# Fitting an antibody to a bacterial SCP domain

How does a protein grip a surface that mixes exposed backbone, polar side chains and scattered hydrophobic groups? Polar atoms give up water on binding and need new partners, while nonpolar ones need a close fit. This site, made of loops flanked by helices and strands, poses both problems. It belongs to an SCP domain-containing protein from Planctomycetia, and the binder is an antibody Fv.

Target sequence: MSPCALVSLLLPCTVLSLPTPADEDTQFYLRLTEMEIVRCTNEERIRYGLSPLKVDLQLVESARDHGSWMAGRQTLQHTSAMVGENIAMGQATAAEAVRDWMNSPGHRANILNGTYTRIGVAAYVAPNGTIYWCQQFLY

Starting binder: VH: EVKLQESGGGLVQPGGSMKLSCVASGFDISDLWLSWVRQSPEKGLEWVAEIRDEFDNYATHYAESVKGKFIISRDDSKSRLYLQMNSLRAEDTGIYYCVLLNRNSPRFHYWGQGTSVTVSS VL: DIQLTQSPAFMAASPGEKVTITCSVSSSKIRYALHWYQQKSETSPKPWIYGASNLMSGVPVRFSGSGSGTSYSLTISSMEAEDAATYYCQQLYTLPRTFGGGTKLEIK

Modelled complex:
């Protein structure tokens, strides 16, 4: 299983892996890094016997608003929205961010929460080059 | 059955202080976001303050109208939420509710019975 | 601050009549964080509908919630006497957490 090995892509991502029209719309709306956060997150959920989360476009907008705010202020701080949330700064890849969340009990509990069905994600590069990562969850 | 009971309300003069307490019987509050909401005929329902759980480093937030006057706090080992109210004014008069919410499961959402606060000379 | 404007402020309905209460919101970003409460005289507000459209446990199926963007509604398909109450909307998307002004619903 080498899902994160495709992050360095020698060719454009193939759309042949897209399962439905809603997933196609989601793929075209999401940036590549955001797609990788979703993919790595759902791989962990499937490993633990959970259903994959569906991308919710309003939650993506929420995660992007917050991620851009954190990067712009160079501040790691949770959103005020009533959502489940994992944030991080400094990881170079989505796979690294998800791995670090899975190694932290509170963050892992969010990823493995069986009551969540939806996910929104974002990543932004701050002026100093640091990447800020955000994922948000909803039931 | 979840039971929330506020206490500590009553009559207080302008400029005075008062501390409200809320006890959550029958469950662990440690993973909940906790808040105070007040209600008056003039302003309706008004969010006052919130305190988050350990995952959010117990972050606190206040309505602008009470910032600097009120202090929200929690004691998870006693299943209690508090509101210290200082420099009270007539505009702070109302019924004060404690509110418990699980940000991860919005069905887990409870309001207390309320305690009355009257700021009057 | 996100403003929530409820309309009407007051209405009365006969038994069996369809009731619709609206909540207009100054931001289009709040659908999943829009909640409804029912309050009867001398009692605290009760959570009623969460996430715009999901009924709390024990809420009769004649209630429904709908909406998106800046416009949300609570609907009672067939008014019953026990539904007489004041209904409030609230957003939990951002600080400060704001409520609508309420809609007082009476039985005719």
């Amino acid at each position: 299983m080498s899902p994160c090995a495709l992050v360095s892509l020698l060719l454009p991502c193939t759309v042949l892996s897209l399962p439905t029209p809603a997933d196609e719309d989601t793929q075209f709306y999401l940036r590549l890094t955001e797609m990788e956060i979703v993919r790595c997150t759902n791989e962990e959920r499937i490993r633990y016997g959970l259903s994959p989360l569906k991308v919710d476009l309003q939650l993506v907008e929420s995660a992007r608003d917050h991620g851009s705010w954190m990067a712009g202020r160079q501040t790691l701080q949770h959103t005020s929205a009533m959502v489940g949330e994992n944030i991080a700064m400094g990881q170079a890849t989505a796979a690294e961010a998800v791995r670090d969340w899975m190694n932290s009990p509170g963050h892992r509990a969010n990823i493995l929460n069986g009551t969540y069905t939806r996910i929104g994600v974002a990543a932004y590069v701050a002026p100093n080059g640091t990447i800020y990562w955000c994922q948000q969850f909803l039931y | 059955e979840v039971k929330l009971q506020e206490s500590g309300g009553g009559l207080v003069q302008p400029g005075g202080s008062m501390k409200l307490s809320c006890v959550a019987s029958g469950f662990d509050i440690s993973d909940l976001w906790l808040s105070w909401v007040r209600q008056s005929p003039e302003k309706g329902l008004e969010w006052v303050a919130e305190i988050r759980d350990e995952f959010d480093n117990y972050a606190t937030h206040y309505a602008e109208s009470v910032k600097g006057k009120f202090i929200i706090s929690r004691d998870d080992s006693k299943s209690r939420l508090y509101l210290q109210m200082n420099s009270l004014r007539a505009e702070d008069t109302g019924i004060y509710y404690c509110v418990l919410l699980n940000r991860n499961s919005p069905r887990f959402h409870y309001w207390g019975q309320g305690t009355s606060v009257t700021v009057s000379s | 601050d996100i403003q929530l404007t409820q309309s009407p402020a007051f209405m009365a309905a006969s038994p069996g009549e369809k009731v619709t209460i609206t909540c207009s919101v100054s931001s289009s970003k709040i659908r999943y964080a829009l909640h409804w409460y029912q309050q009867k005289s001398e009692t605290s507000p009760k959570p009623w509908i969460y996430g715009a459209s999901n009924l709390m446990s024990g809420v009769p199926v004649r209630f429904s919630g709908s909406g998106s963007g800046t416009s949300y509604s609570l609907t009672i398909s067939s008014m019953e006497a026990e539904d007489a109450a004041t209904y409030y909307c609230q957003q939990l998307y951002t600080l400060p957490r704001t409520f609508g002004g309420g809609t007082k619903l009476e039985i005719k």

Numbering is sequential along each chain. Binder residues are labelled heavy or light, and all others are the target's. Every structure and effect here is predicted, with none measured. Each variant is compared with the parent, the best design so far, and only improvements are carried forward.

## Light Y93N

With light Y93N, the predicted affinity stays about where it was. In CDR-L3, light Tyr93 packs against Ala81 and makes a backbone-to-backbone hydrogen bond with it. Asparagine loses the packing but keeps the bond, which needs no particular side chain. The ring seems dispensable.

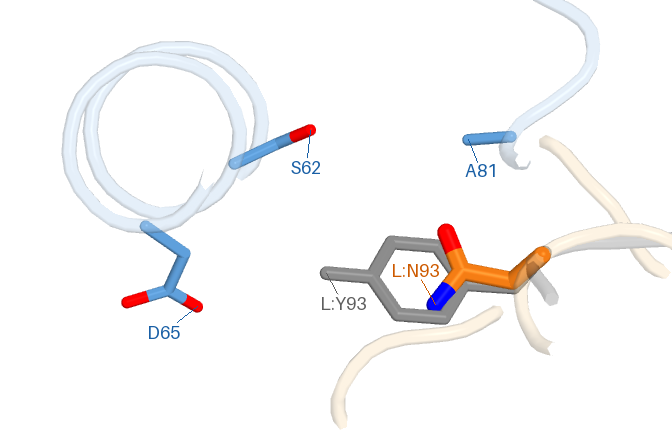
Light Y93N near target Ser62, Asp65 and Ala81, with the old side chain gray, the new one orange and target residues blue. In every panel, a dashed line is a polar contact in that particular model; a bond that most other predictions lack is treated as absent in the text.

## Heavy W33S

Here heavy W33S keeps modelled binding roughly steady. The CDR-H1 tryptophan rests on Met82, which serine hardly reaches, and heavy Arg52 also loses its hydrogen bond to the Thr79 backbone. Other binder residues cover Met82, which may cushion the loss.

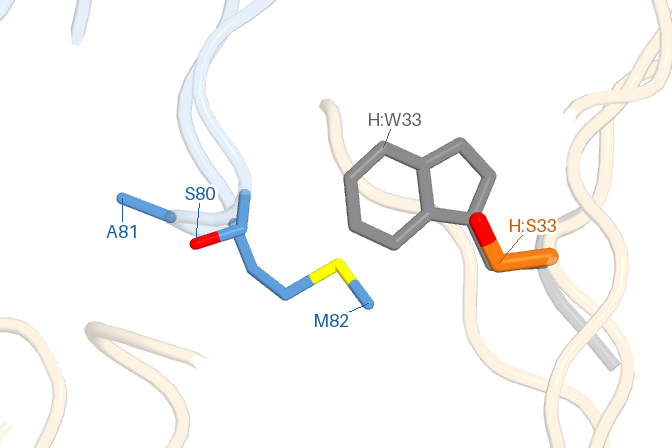
Heavy W33S beside target Ser80, Ala81 and Met82.

## Light G51T

Carrying light G51T, the binder is predicted to perform much like the parent. In CDR-L2, threonine packs against Tyr139, which glycine only grazes. Meanwhile heavy Arg52 switches its backbone partner from Thr79 to His78, heavy Phe55 trades Gly106 and His107 for Ile87, and heavy Asp56 meets Gln77. Gains and losses may cancel.

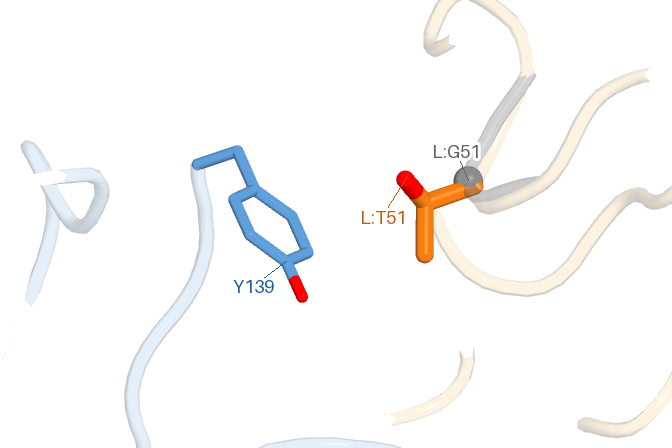
Light G51T beside target Tyr139, with the old binder laid onto the new pose.

## Heavy R52L

With heavy R52L, the expected affinity falls sharply. From CDR-H2, heavy Arg52 hydrogen-bonds to the Thr79 backbone, something a leucine side chain cannot do. The variant cannot be placed reliably on the target. Since W33S loses that same bond harmlessly, arginine's reach or charge probably matters too.

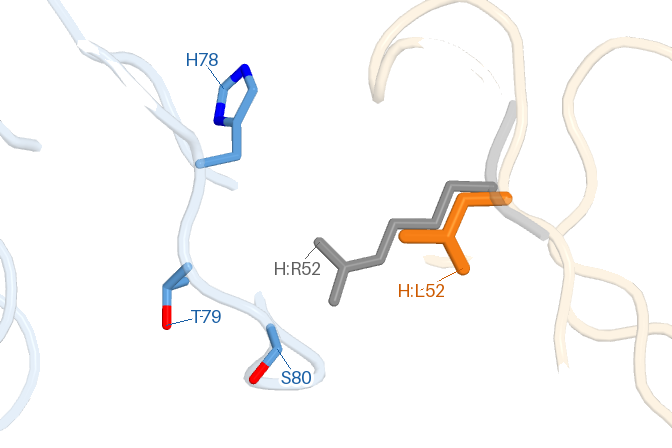
Heavy R52L near target His78, Thr79 and Ser80.

## Light R97V

Here light R97V greatly lowers predicted binding. This CDR-L3 arginine hydrogen-bonds to the Ser80 backbone, and with valine no trustworthy binding geometry emerges. A short hydrocarbon probably leaves that backbone without a partner.

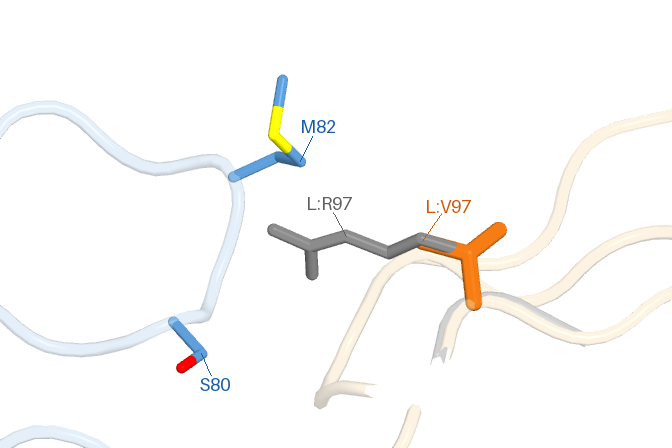
Light R97V near target Ser80 and Met82, with the variant laid onto the earlier design's pose.

## Heavy R103K

Given heavy R103K, the binder outperforms the parent in prediction, and the substitution is kept. The CDR-H3 arginine only brushes Met82, Val83, Gly84 and Glu85, whereas lysine settles against Met82. Its slimmer tip may let the chain fit closer while preserving the positive charge.

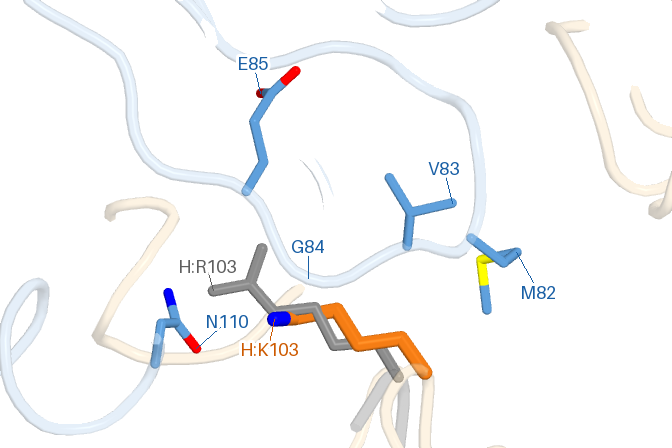
Heavy R103K among target Met82, Val83, Gly84, Glu85 and Asn110.

## Heavy R52Q and light L95Q

With heavy R52Q and light L95Q together, the computed affinity falls steeply. In the parent, heavy Arg52 hydrogen-bonds to the Thr79 backbone and Ser80, and light Leu95 of CDR-L3 leans on Ser80. The variant's placement is uncertain. Losing the arginine is a plausible cause, given R52L, but the two effects cannot be separated.

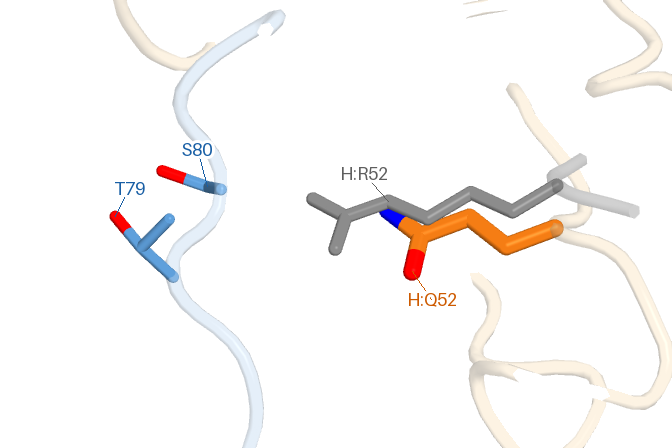
Heavy R52Q near target Thr79 and Ser80.

## Heavy K103E

Here heavy K103E lowers modelled binding. Glutamate gives up lysine's packing on Met82 and merely skims Val83, Gly84 and Tyr116, while light Tyr32 loses Leu59. Its shorter chain offers less hydrocarbon, and its negative charge may be unwelcome near Glu85.

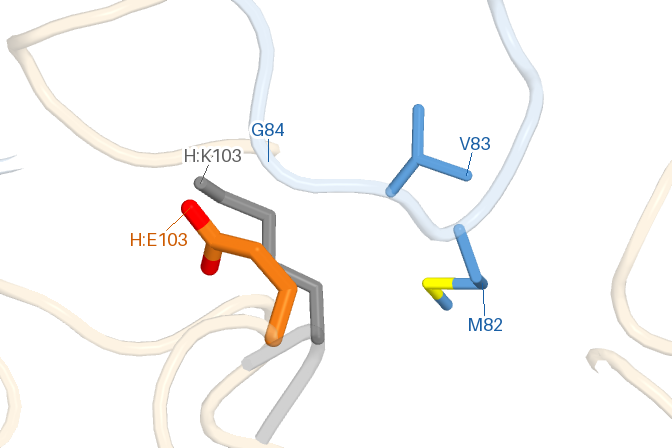
Heavy K103E beside target Met82, Val83 and Gly84.

## Light L95Y

With light L95Y in place, the binder is expected to outperform the parent, so tyrosine stays. Both side chains pack against Ser80, but heavy Arg52 now hydrogen-bonds to the Ser80 backbone, and heavy Asp56 to His78. The broader ring may help seat this target loop against the heavy chain.

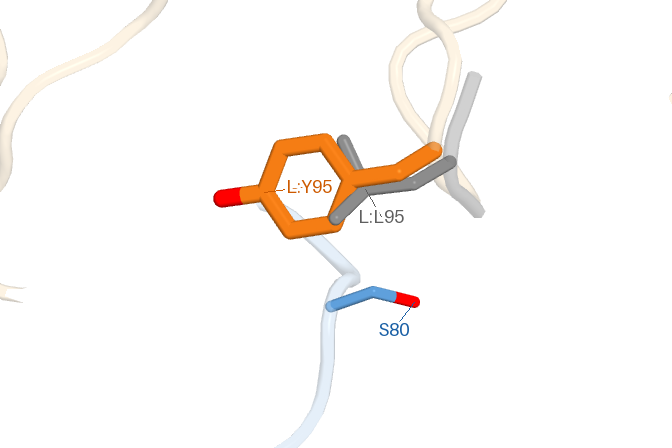
Light L95Y against target Ser80.

## Light Y32H

With light Y32H, the predicted affinity falls. The CDR-L1 tyrosine packs against Gln58, Leu59, Val83 and Leu138 and hydrogen-bonds to Ser62. Histidine retains only Leu138, probably because its smaller, more polar ring fills this hydrophobic patch poorly. The binder also shifts, and heavy Arg52 leaves the Thr79 and Ser80 backbone for that of His78.

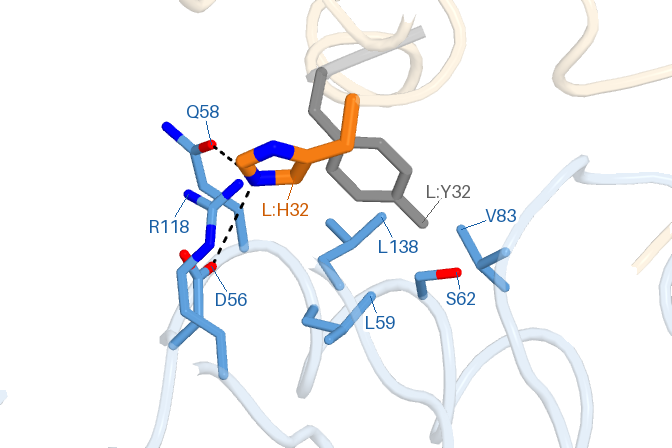
Light Y32H among target Gln58, Leu59, Ser62, Val83 and Leu138.

## Heavy S105K and R107E

Here heavy S105K and R107E together raise computed binding, and both pass to the new parent. Neither original CDR-H3 residue touches the target consistently. Heavy Lys105 now reaches Thr115 and light Leu92 gains packing on Met82, while heavy Glu107 makes no lasting contact. Lysine's length may help, or glutamate may act through charge or loop shape, so the credit belongs to the pair.

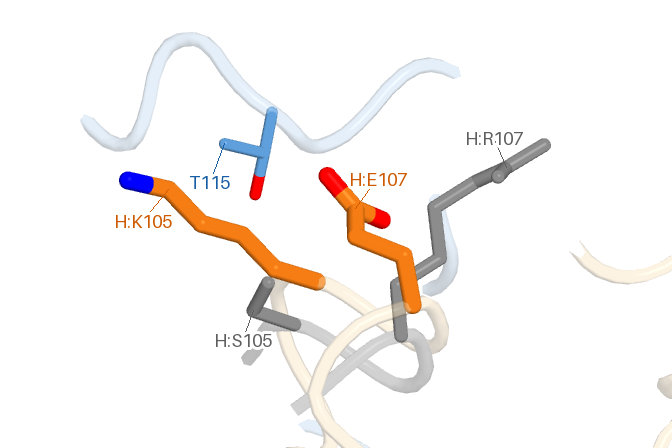
Heavy S105K and R107E, with target Thr115.

## Heavy F55V

Bearing heavy F55V, the binder is predicted to underperform the parent by a wide margin. The CDR-H2 phenylalanine lies against His78, Gly106 and His107, whereas valine holds no stable contact. Both are hydrophobic, so the ring's reach and flat face are the likely difference.

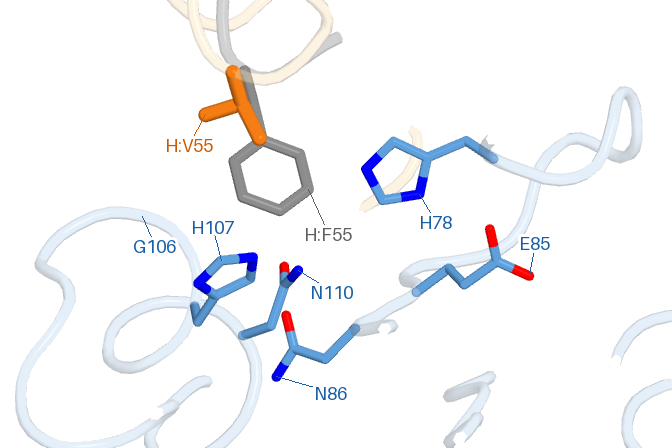
Heavy F55V near target His78, Gly106 and His107.

## Heavy L101Q

With heavy L101Q, the modelled affinity barely moves. Glutamine packs against Met82 from CDR-H3 as leucine does, suggesting tolerance for a polar tip. Elsewhere light Arg31 gains salt bridges to Glu61 and Asp65, while packing is lost between heavy Trp33 and Ala81, heavy Lys103 and Met82, and light Lys29 and Asp65. These changes may offset one another.

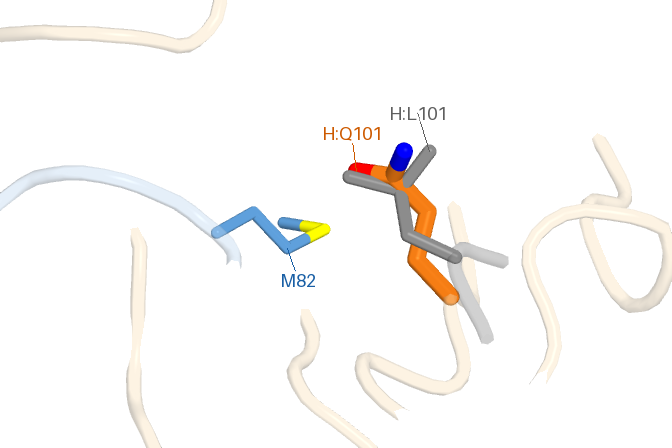
Heavy L101Q against target Met82.

## Light Y32Q

Here light Y32Q sharply lowers expected binding. In this parent, light Tyr32 packs against Leu59, Ser62, Ala81, Val83 and Leu138, hydrogen-bonds to Ser62, and bonds to Gln58 through its own backbone. Glutamine yields no dependable model of the complex, suggesting that hydrogen-bonding ability cannot replace the ring.

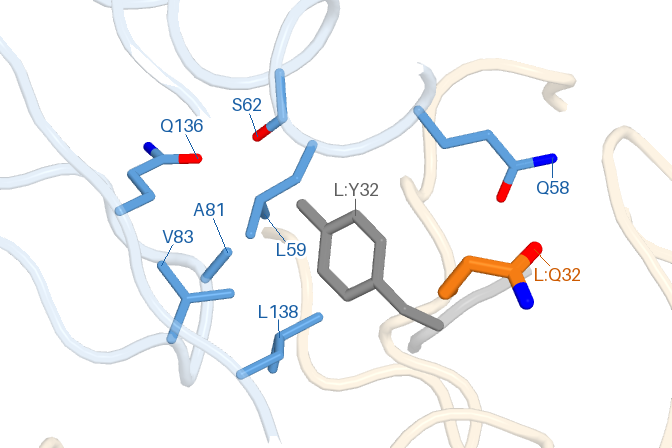
Light Y32Q among target Gln58, Leu59, Ser62, Ala81, Val83 and Leu138.

## Light Y32L

Given light Y32L, the binder falls far short of the parent in predicted affinity. Leucine packs against Gln58, Leu59 and Leu138 but loses Ala81, Val83 and the hydrogen bonds, and heavy Lys105 leaves Thr115. Taken with histidine and glutamine, this suggests that the patch needs tyrosine's combination of a broad ring and a polar tip.

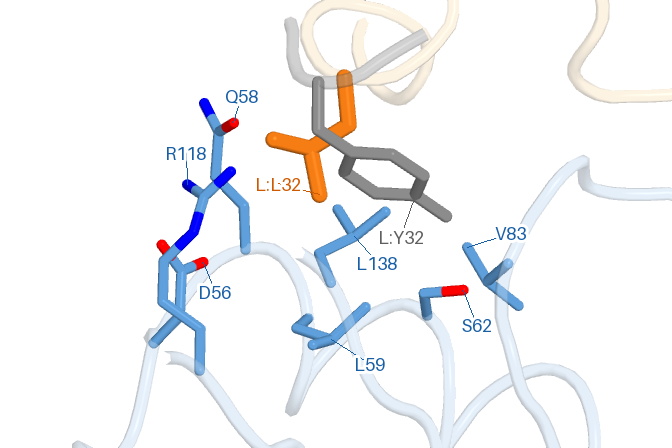
Light Y32L among target Gln58, Leu59, Ser62, Val83 and Leu138.

## Heavy R52Y

With heavy R52Y, the computed affinity drops steeply. Tyrosine rests on Gln77 in place of arginine's hydrogen bonds to the Thr79 and Ser80 backbone. The binder shifts, and heavy Phe55 leaves Gly106 and His107 for Ile87. Bulk apparently cannot replace a long, flexible, positively charged donor.

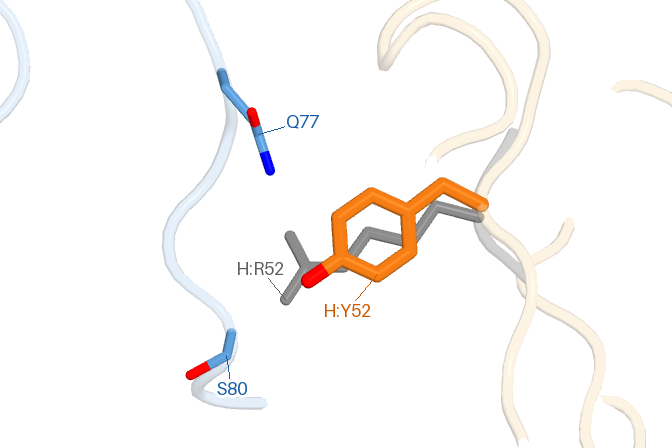
Heavy R52Y near target Gln77 and Ser80, with the old binder laid onto the new pose.

## What this target wants

The best design carries heavy R103K, S105K and R107E with light L95Y. It is predicted to bind far better than the starting design, although its modelled interface is only moderately certain.

Final binder: VH: EVKLQESGGGLVQPGGSMKLSCVASGFDISDLWLSWVRQSPEKGLEWVAEIRDEFDNYATHYAESVKGKFIISRDDSKSRLYLQMNSLRAEDTGIYYCVLLNKNKPEFHYWGQGTSVTVSS VL: DIQLTQSPAFMAASPGEKVTITCSVSSSKIRYALHWYQQKSETSPKPWIYGASNLMSGVPVRFSGSGSGTSYSLTISSMEAEDAATYYCQQLYTYPRTFGGGTKLEIK

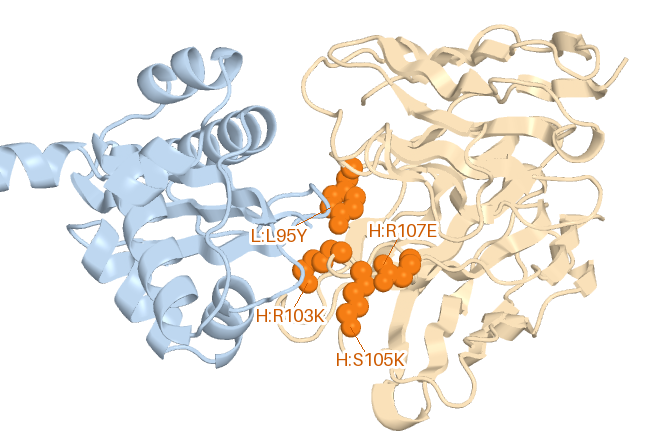
The final complex, with the target pale blue, the binder pale orange and side chains that differ from the start as orange spheres.

The predictions favor arginines at heavy 52 and light 97, where they hydrogen-bond to the backbone around Thr79 and Ser80. They also favor aromatic rings on either side: heavy Phe55 against His78, and light Tyr32 across Leu59, Val83 and Leu138 with a hydrogen bond to Ser62. Around these anchors, they prefer heavy Lys103 on Met82, light Tyr95 on Ser80, and heavy Lys105 paired with heavy Glu107.

Heavy 33, heavy 101, light 51 and light 93 tolerate the substitutions tried. The modelled results argue against removing either anchoring arginine, shrinking either anchoring ring, or placing a negative charge at heavy 103.